# Swaps in a minibinder against a metal/formaldehyde-sensitive transcriptional repressor

Target, a repressor from Pseudomonadota: MHTTKNKAKLLTRVRRIQGQAAALETQLDKDDDCTAVLQQITAIRGAVNGLMAAIIEDNLTAHIVKEPELKQREKDLAKVLHVI

Starting minibinder, 70 residues: SEEKEYYKRERKENLAKIIELFPKLLKGEESDKKLDKIIKDSIKLIKAVWENDFLIEPLENQELFEKFFN

Folding the sequences together gives this model.
């Protein structure tokens, strides 16, 4: 993370995931329908993927723009491919 | 299953496109606007790979269970 604004955006995504997890806990406590539980899990997965995508996007932008050494940029991009 | 193989093929194709795009980020010859588009296209493809993984995993689990109980 390179700026306070980017950090704030990522933390907002984390707080949303926390809220979705709390909602899931409530649904399980109430023995909600299995479909509703699976839909909530799907939403949480999407939110986690969105967070990871945002972090990767910030990383790509920062490392390509600010890293002058080609070999290091290759290493940094290879690390992104490993995470995928 | 046919569904699993379809999603695996699609995943492989999406990864190949990422591998085609990433080298363009290494060259200093692209404009800032083109680099931004390449980054955004790459993120879209990464998300598609993750969706393929989500679709594949249940099918592999089903096949594993059938193997052990048959």
């Amino acid at each position: 993370m390179h700026t306070t604004k980017n950090k704030a955006k990522l933390l907002t995504r984390v707080r949303r995931i926390q809220g979705q997890a709390a909602a899931l806990e409530t649904q399980l406590d109430k023995d909600d329908d299995c479909t509703a539980v699976l839909q909530q899990i799907t939403a949480i997965r999407g939110a986690v993927n969105g967070l990871m995508a945002a972090i990767i996007e910030d990383n790509l932008t920062a490392h390509i723009v600010k890293e002058p050494e080609l070999k290091q940029r290759e290493k940094d991009l290879a690390k992104v491919l490993h995470v995928i | 299953s046919e569904e699993k193989e379809y999603y695996k093929r699609e995943r492989k194709e999406n990864l190949a496109k990422i591998i085609e795009l990433f080298p363009k980020l290494l060259k200093g010859e692209e404009s800032d606007k083109k680099l931004d588009k390449i980054i955004k296209d790459s993120i879209k493809l990464i998300k598609a790979v993750w969706e393929n993984d989500f679709l594949i995993e249940p099918l592999e689990n089903q096949e594993l269970f059938e193997k052990f109980f048959n």

The site is a mostly helical target surface where hydrophobic residues, including Ile56, Leu60, Leu77, Val80, Leu81 and the loop residue Ile84, lie alongside charged Arg45, Glu57 and Arg73. The binder meets it with two helices. Structures and effects on binding are all computed here, and none has been measured. Each mutant is built from and compared with the working design, the best one up to that point.

## K47P

This swap is predicted to diminish binding. Lys47, in binder helix 2, rests against target Ala53, whereas the mutant cannot be placed reliably on the target. Proline lacks the backbone NH needed for helical hydrogen bonding, so it probably distorts the helix. Lys47 stays.

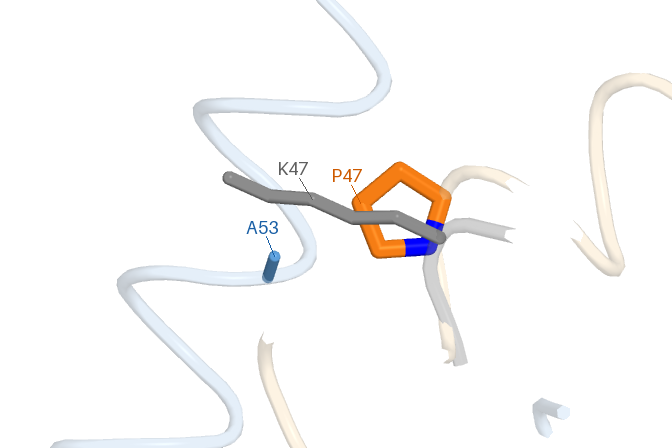
K47P beside target Ala53, with the old side chain in gray, the new one in orange and the target in blue. The close-ups each come from a single predicted structure, whose polar contacts are dashed; a bond that most other predictions lack is treated as absent in the text.

## L26V

Predicted affinity falls sharply with L26V, and the swap is dropped. Leu26, in binder helix 1, contacts target Leu70, Arg73, Glu74 and Leu77, and makes a backbone hydrogen bond to Arg73. With valine, no convincing binding mode emerges. Although still hydrophobic, valine branches next to the backbone, which may suit this helical position poorly.

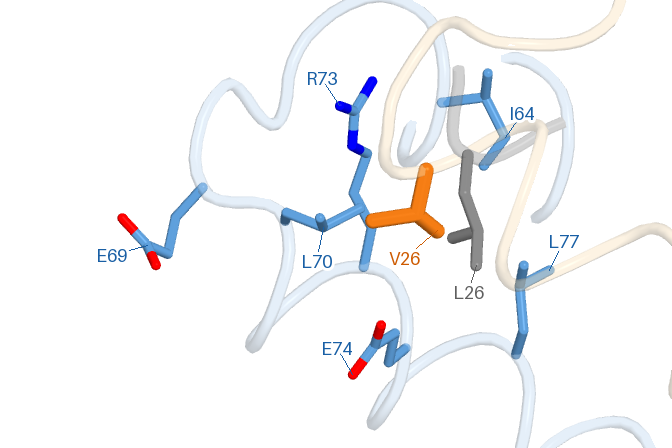
L26V laid onto the earlier design's pose, with target Ile64, Glu69, Leu70, Arg73, Glu74 and Leu77.

## I46Y+E51A

Together, these swaps are predicted to be very harmful. In binder helix 2, Ile46 lies against target Ile84 and Glu51 only grazes target Arg45; the mutant's placement is uncertain. A bulky tyrosine may crowd the interface, and alanine removes a charge complementary to arginine, but the effects cannot be separated. Neither swap is kept.

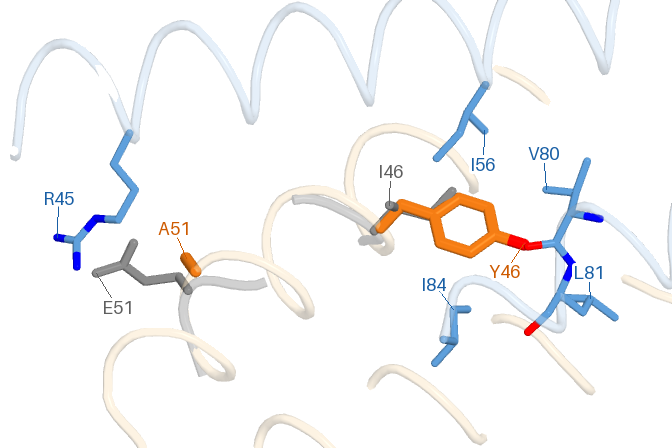
I46Y+E51A with target Arg45, Ile56, Val80, Leu81 and Ile84.

## L26A

Alanine at position 26 is predicted to boost binding, and this mutant becomes the working design. Ala26 gives up leucine's packing but retains the backbone hydrogen bond to target Arg73. Binder Leu25 trades target Ile64 for Val65, which binder Ile39 now also reaches. A small, helix-favoring residue may let its neighbors settle better. Size alone cannot explain the series, since valine fares worse than both leucine and alanine; its branching is a likelier problem.

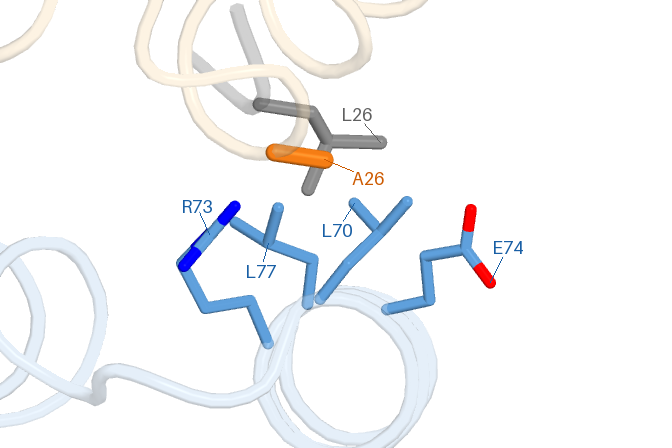
L26A with target Leu70, Arg73, Glu74 and Leu77.

## E63F

Predicted affinity decreases greatly with E63F, so Glu63 stays. Neither side chain at this helix 2 position touches the target consistently, yet the binder shifts and its Lys40 loses a salt bridge to target Glu57. That loss may contribute, although the contacts do not show how the swap causes it.

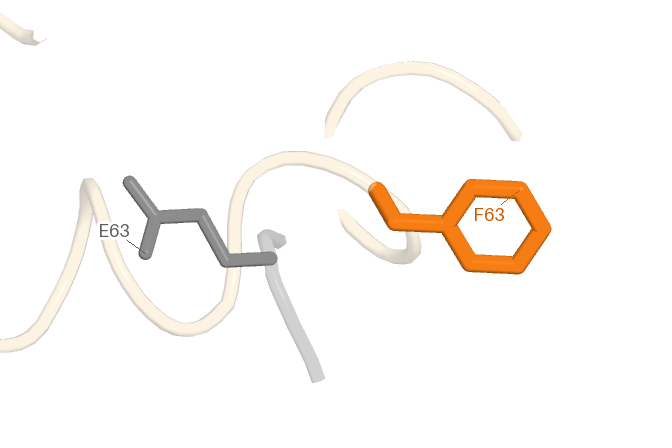
E63F with the old binder laid onto the new pose and no target residue close enough to draw.

## K40R

K40R is predicted to diminish binding severely and is discarded. Lys40, in binder helix 2, pairs with target Glu57, while the arginine mutant has no dependable docking position. Positive charge alone appears insufficient: arginine's longer reach and broad, flat tip may not fit the same geometry.

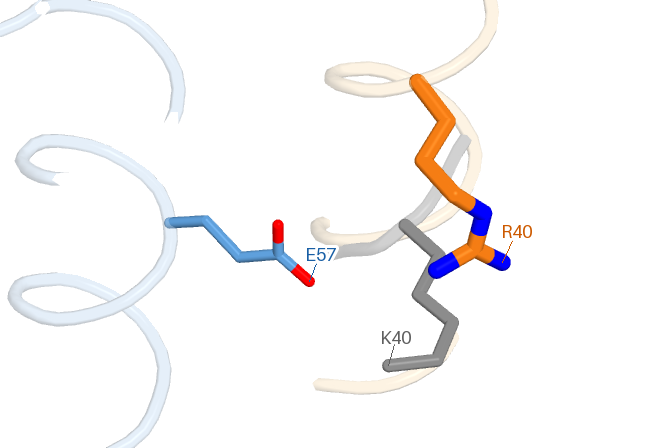
K40R laid onto the earlier design's pose, with target Glu57.

## I43P

With I43P, predicted affinity falls steeply. Binder Ile43 sits against target Ile56 and Glu57, and the modelled complex becomes unreliable after the swap. Proline probably both sacrifices this packing and bends helix 2 where it faces the target. Ile43 is retained.

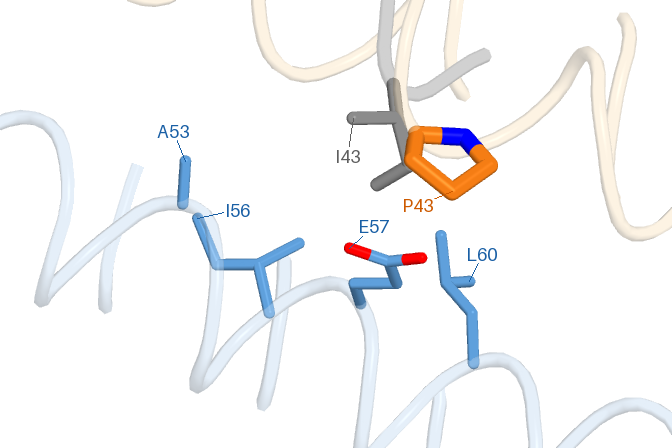
I43P with target Ala53, Ile56, Glu57 and Leu60.

## I19K+L35T

This pair is predicted to be helpful, and both swaps enter the working design. Neither original residue has a persistent target contact. Now Lys19 in binder helix 1 meets target Leu81, and Thr35 in helix 2 meets target Val65. Lysine's carbon chain and threonine's methyl group can touch hydrophobic residues while leaving their polar groups in water, which may suit these positions. Either swap, or both, could supply the gain.

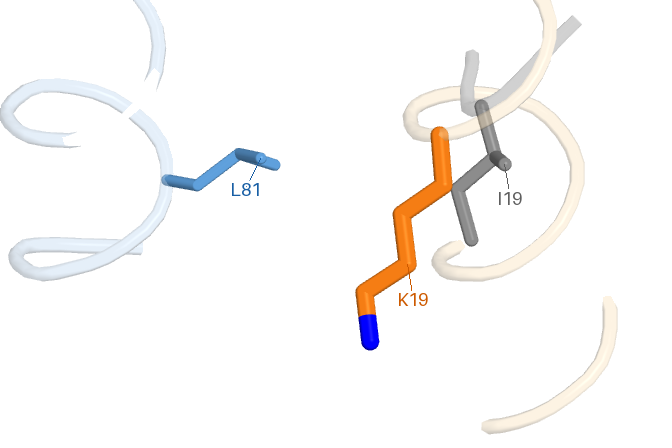
I19K with target Leu81.

## K27P

A large decrease in predicted affinity follows K27P, which is rejected. Lys27, in binder helix 1, makes a backbone hydrogen bond to target Arg73, and the mutant finds no well-defined position. Proline may reshape the stretch of backbone that engages this arginine.

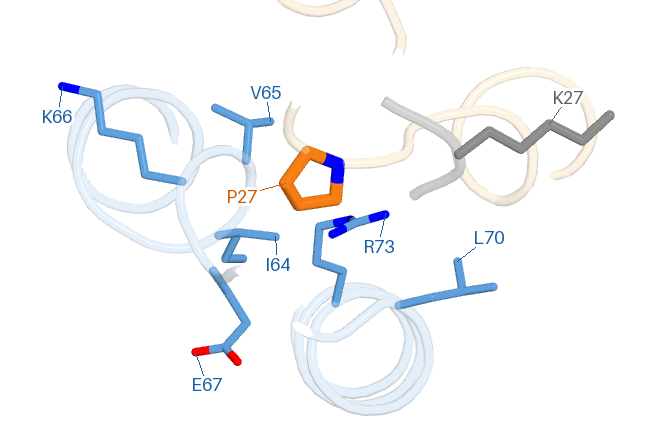
K27P laid onto the earlier design's pose, with target Ile64, Val65, Lys66, Glu67, Leu70 and Arg73.

## K67I

K67I is predicted to be harmless, leaving binding about the same. Consistent with this, neither lysine nor isoleucine at this helix 2 position holds a contact with the target. The working design is unchanged.

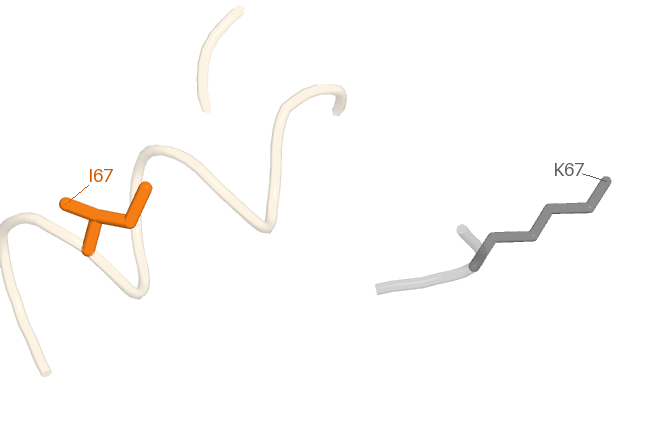
K67I with the old binder laid onto the new pose and no target residue within drawing range.

## P58V

Predicted affinity rises with P58V, which is carried forward. Binder position 58 has no lasting target contact before or after, so the benefit is presumably indirect. Valine restores a backbone NH and may steady helix 2.

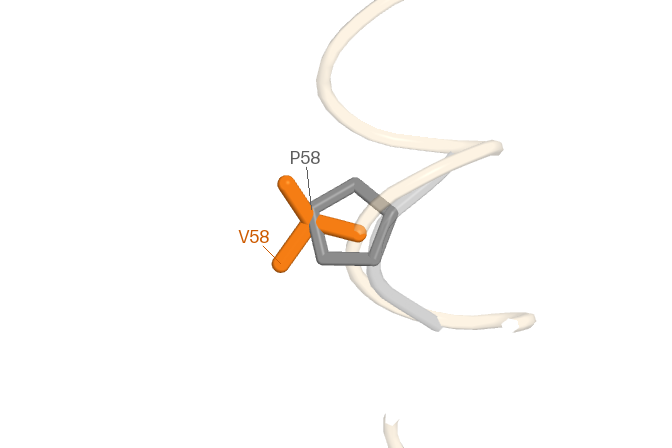
P58V, with no target residue near enough to show.

## E57P

Swapping the binder's own Glu57 for proline is predicted to be harmful, and the glutamate stays. Neither residue engages the target steadily. The result mirrors that at neighboring position 58, suggesting that proline is unfavorable in this part of helix 2 even without a target contact to lose.

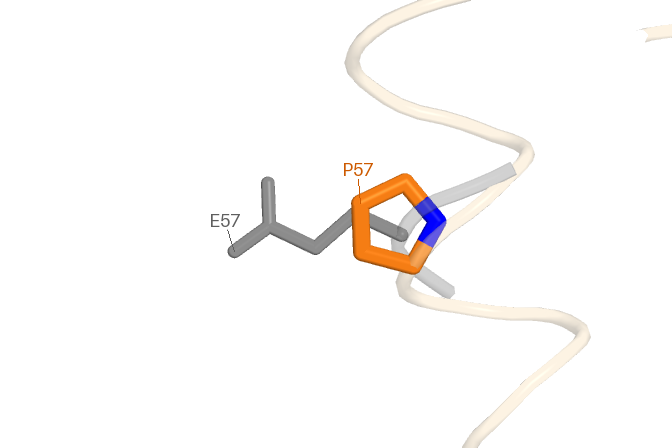
Binder swap E57P, with no target residue close enough to draw.

## K19A+A26V

These swaps are predicted to diminish binding greatly, and neither is adopted. Binder Ala19 loses lysine's contact with target Leu81. Val26 keeps the backbone hydrogen bond to target Arg73 and adds packing against Leu70, Glu74 and Leu77. Elsewhere, binder Phe22 gains target Ile84 as binder Ile18 loses it, and binder Leu25 parts from target Val65 and Leu77. New contacts can thus come with losses nearby. The outcome agrees with L26V, although K19A may share the blame.

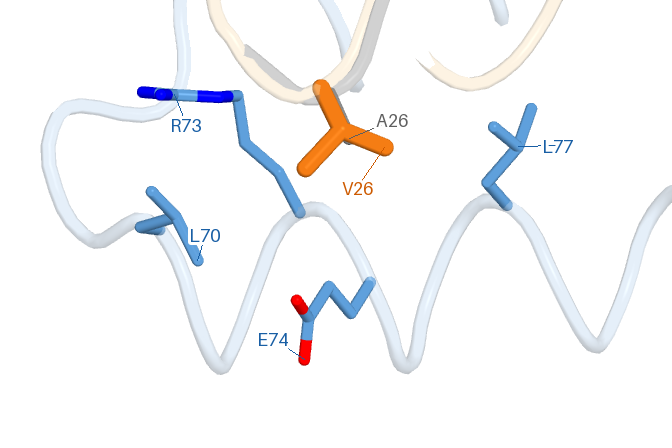
A26V with target Leu70, Arg73, Glu74 and Leu77.

## K67I with Val58 present

In this background, K67I increases predicted affinity and joins the working design. Position 67 still has no stable target contact, but binder Phe54 now reaches target Thr42. Since K67I is neutral with Pro58 present, its benefit may depend on Val58, perhaps through an adjustment of helix 2.

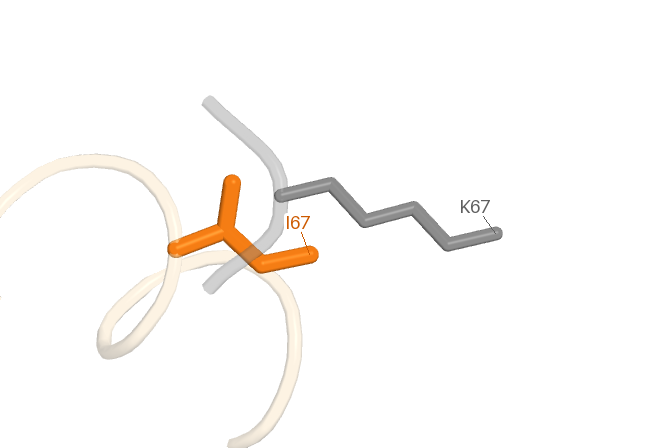
K67I, with no target residue near enough to show.

## K24I

Predicted affinity decreases with K24I, so Lys24 remains. Neither residue at this helix 1 position maintains a target contact, and the contacts leave the result unexplained.

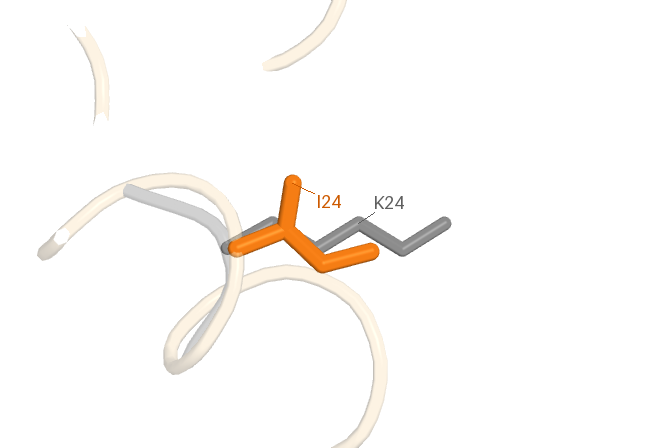
K24I, with no target residue within drawing range.

## L15P+K47Q

This combination is predicted to be strongly harmful and is not kept. Binder Leu15 brushes target Leu81 and Ile84, and binder Lys47 contacts target Ala53; the mutant yields no trustworthy complex. Disruption of helix 1 by proline is plausible, but K47Q is not tested alone and may contribute.

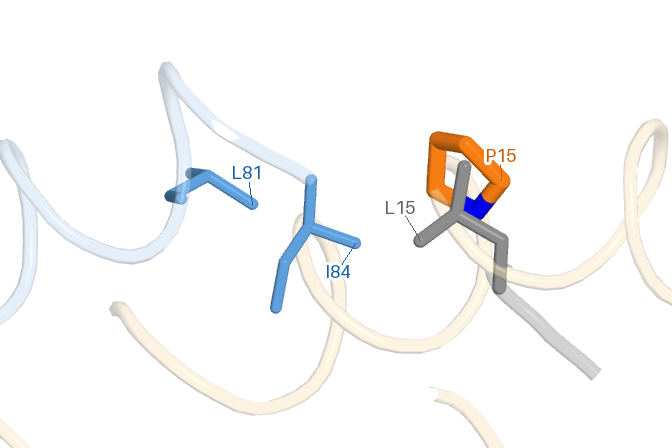
L15P with target Leu81 and Ile84.

## I19K+L26A+L35T+P58V+K67I

The best design overall carries these five swaps. It is predicted to bind far better than the starting design, and its interface is modelled with confidence.

Final sequence: SEEKEYYKRERKENLAKIKELFPKLAKGEESDKKTDKIIKDSIKLIKAVWENDFLIEVLENQELFEIFFN

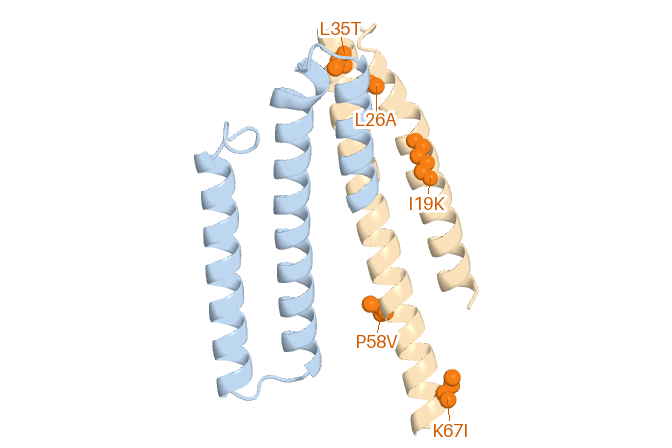
The final complex, with the target in pale blue, the binder in pale orange and side chains that differ from the start as orange spheres.

## What this target wants from a binder

The predictions favor two intact helices presenting a largely hydrophobic face. On binder helix 1, aromatic Phe22 covers target Leu77, Val80 and Leu81, while aliphatic Leu25 meets Val65 and Leu77. On helix 2, Ile39 contacts target Leu60, Thr61 and Val65, and Ile43 contacts Ile56 and Glu57. Binder Ile18, Ile46 and Val49 gather around target Ile84. The binder's large Trp50 spans target Asn49, Met52, Ala53 and Ile56, and its Phe54 rests on target Thr42 and Arg45. Most of these positions are never varied, so their roles are inferred from contacts alone.

Polar partners complete the modelled interface. Binder Lys40, favored over arginine, forms a salt bridge with target Glu57. Target Arg45 takes a salt bridge from binder Glu51 and a backbone hydrogen bond from Trp50. Binder Lys19 and Lys47 lie against target Leu81 and Ala53, respectively. At binder position 26, alanine is the most favored residue tested, hydrogen-bonding through the backbone to target Arg73 and touching Glu74.

The predictions disfavor proline in either helix, valine at position 26, phenylalanine at 63, isoleucine at 24 and the I46Y+E51A pair. They favor Val58 and, alongside it, Ile67, so binder positions without steady target contacts also deserve attention.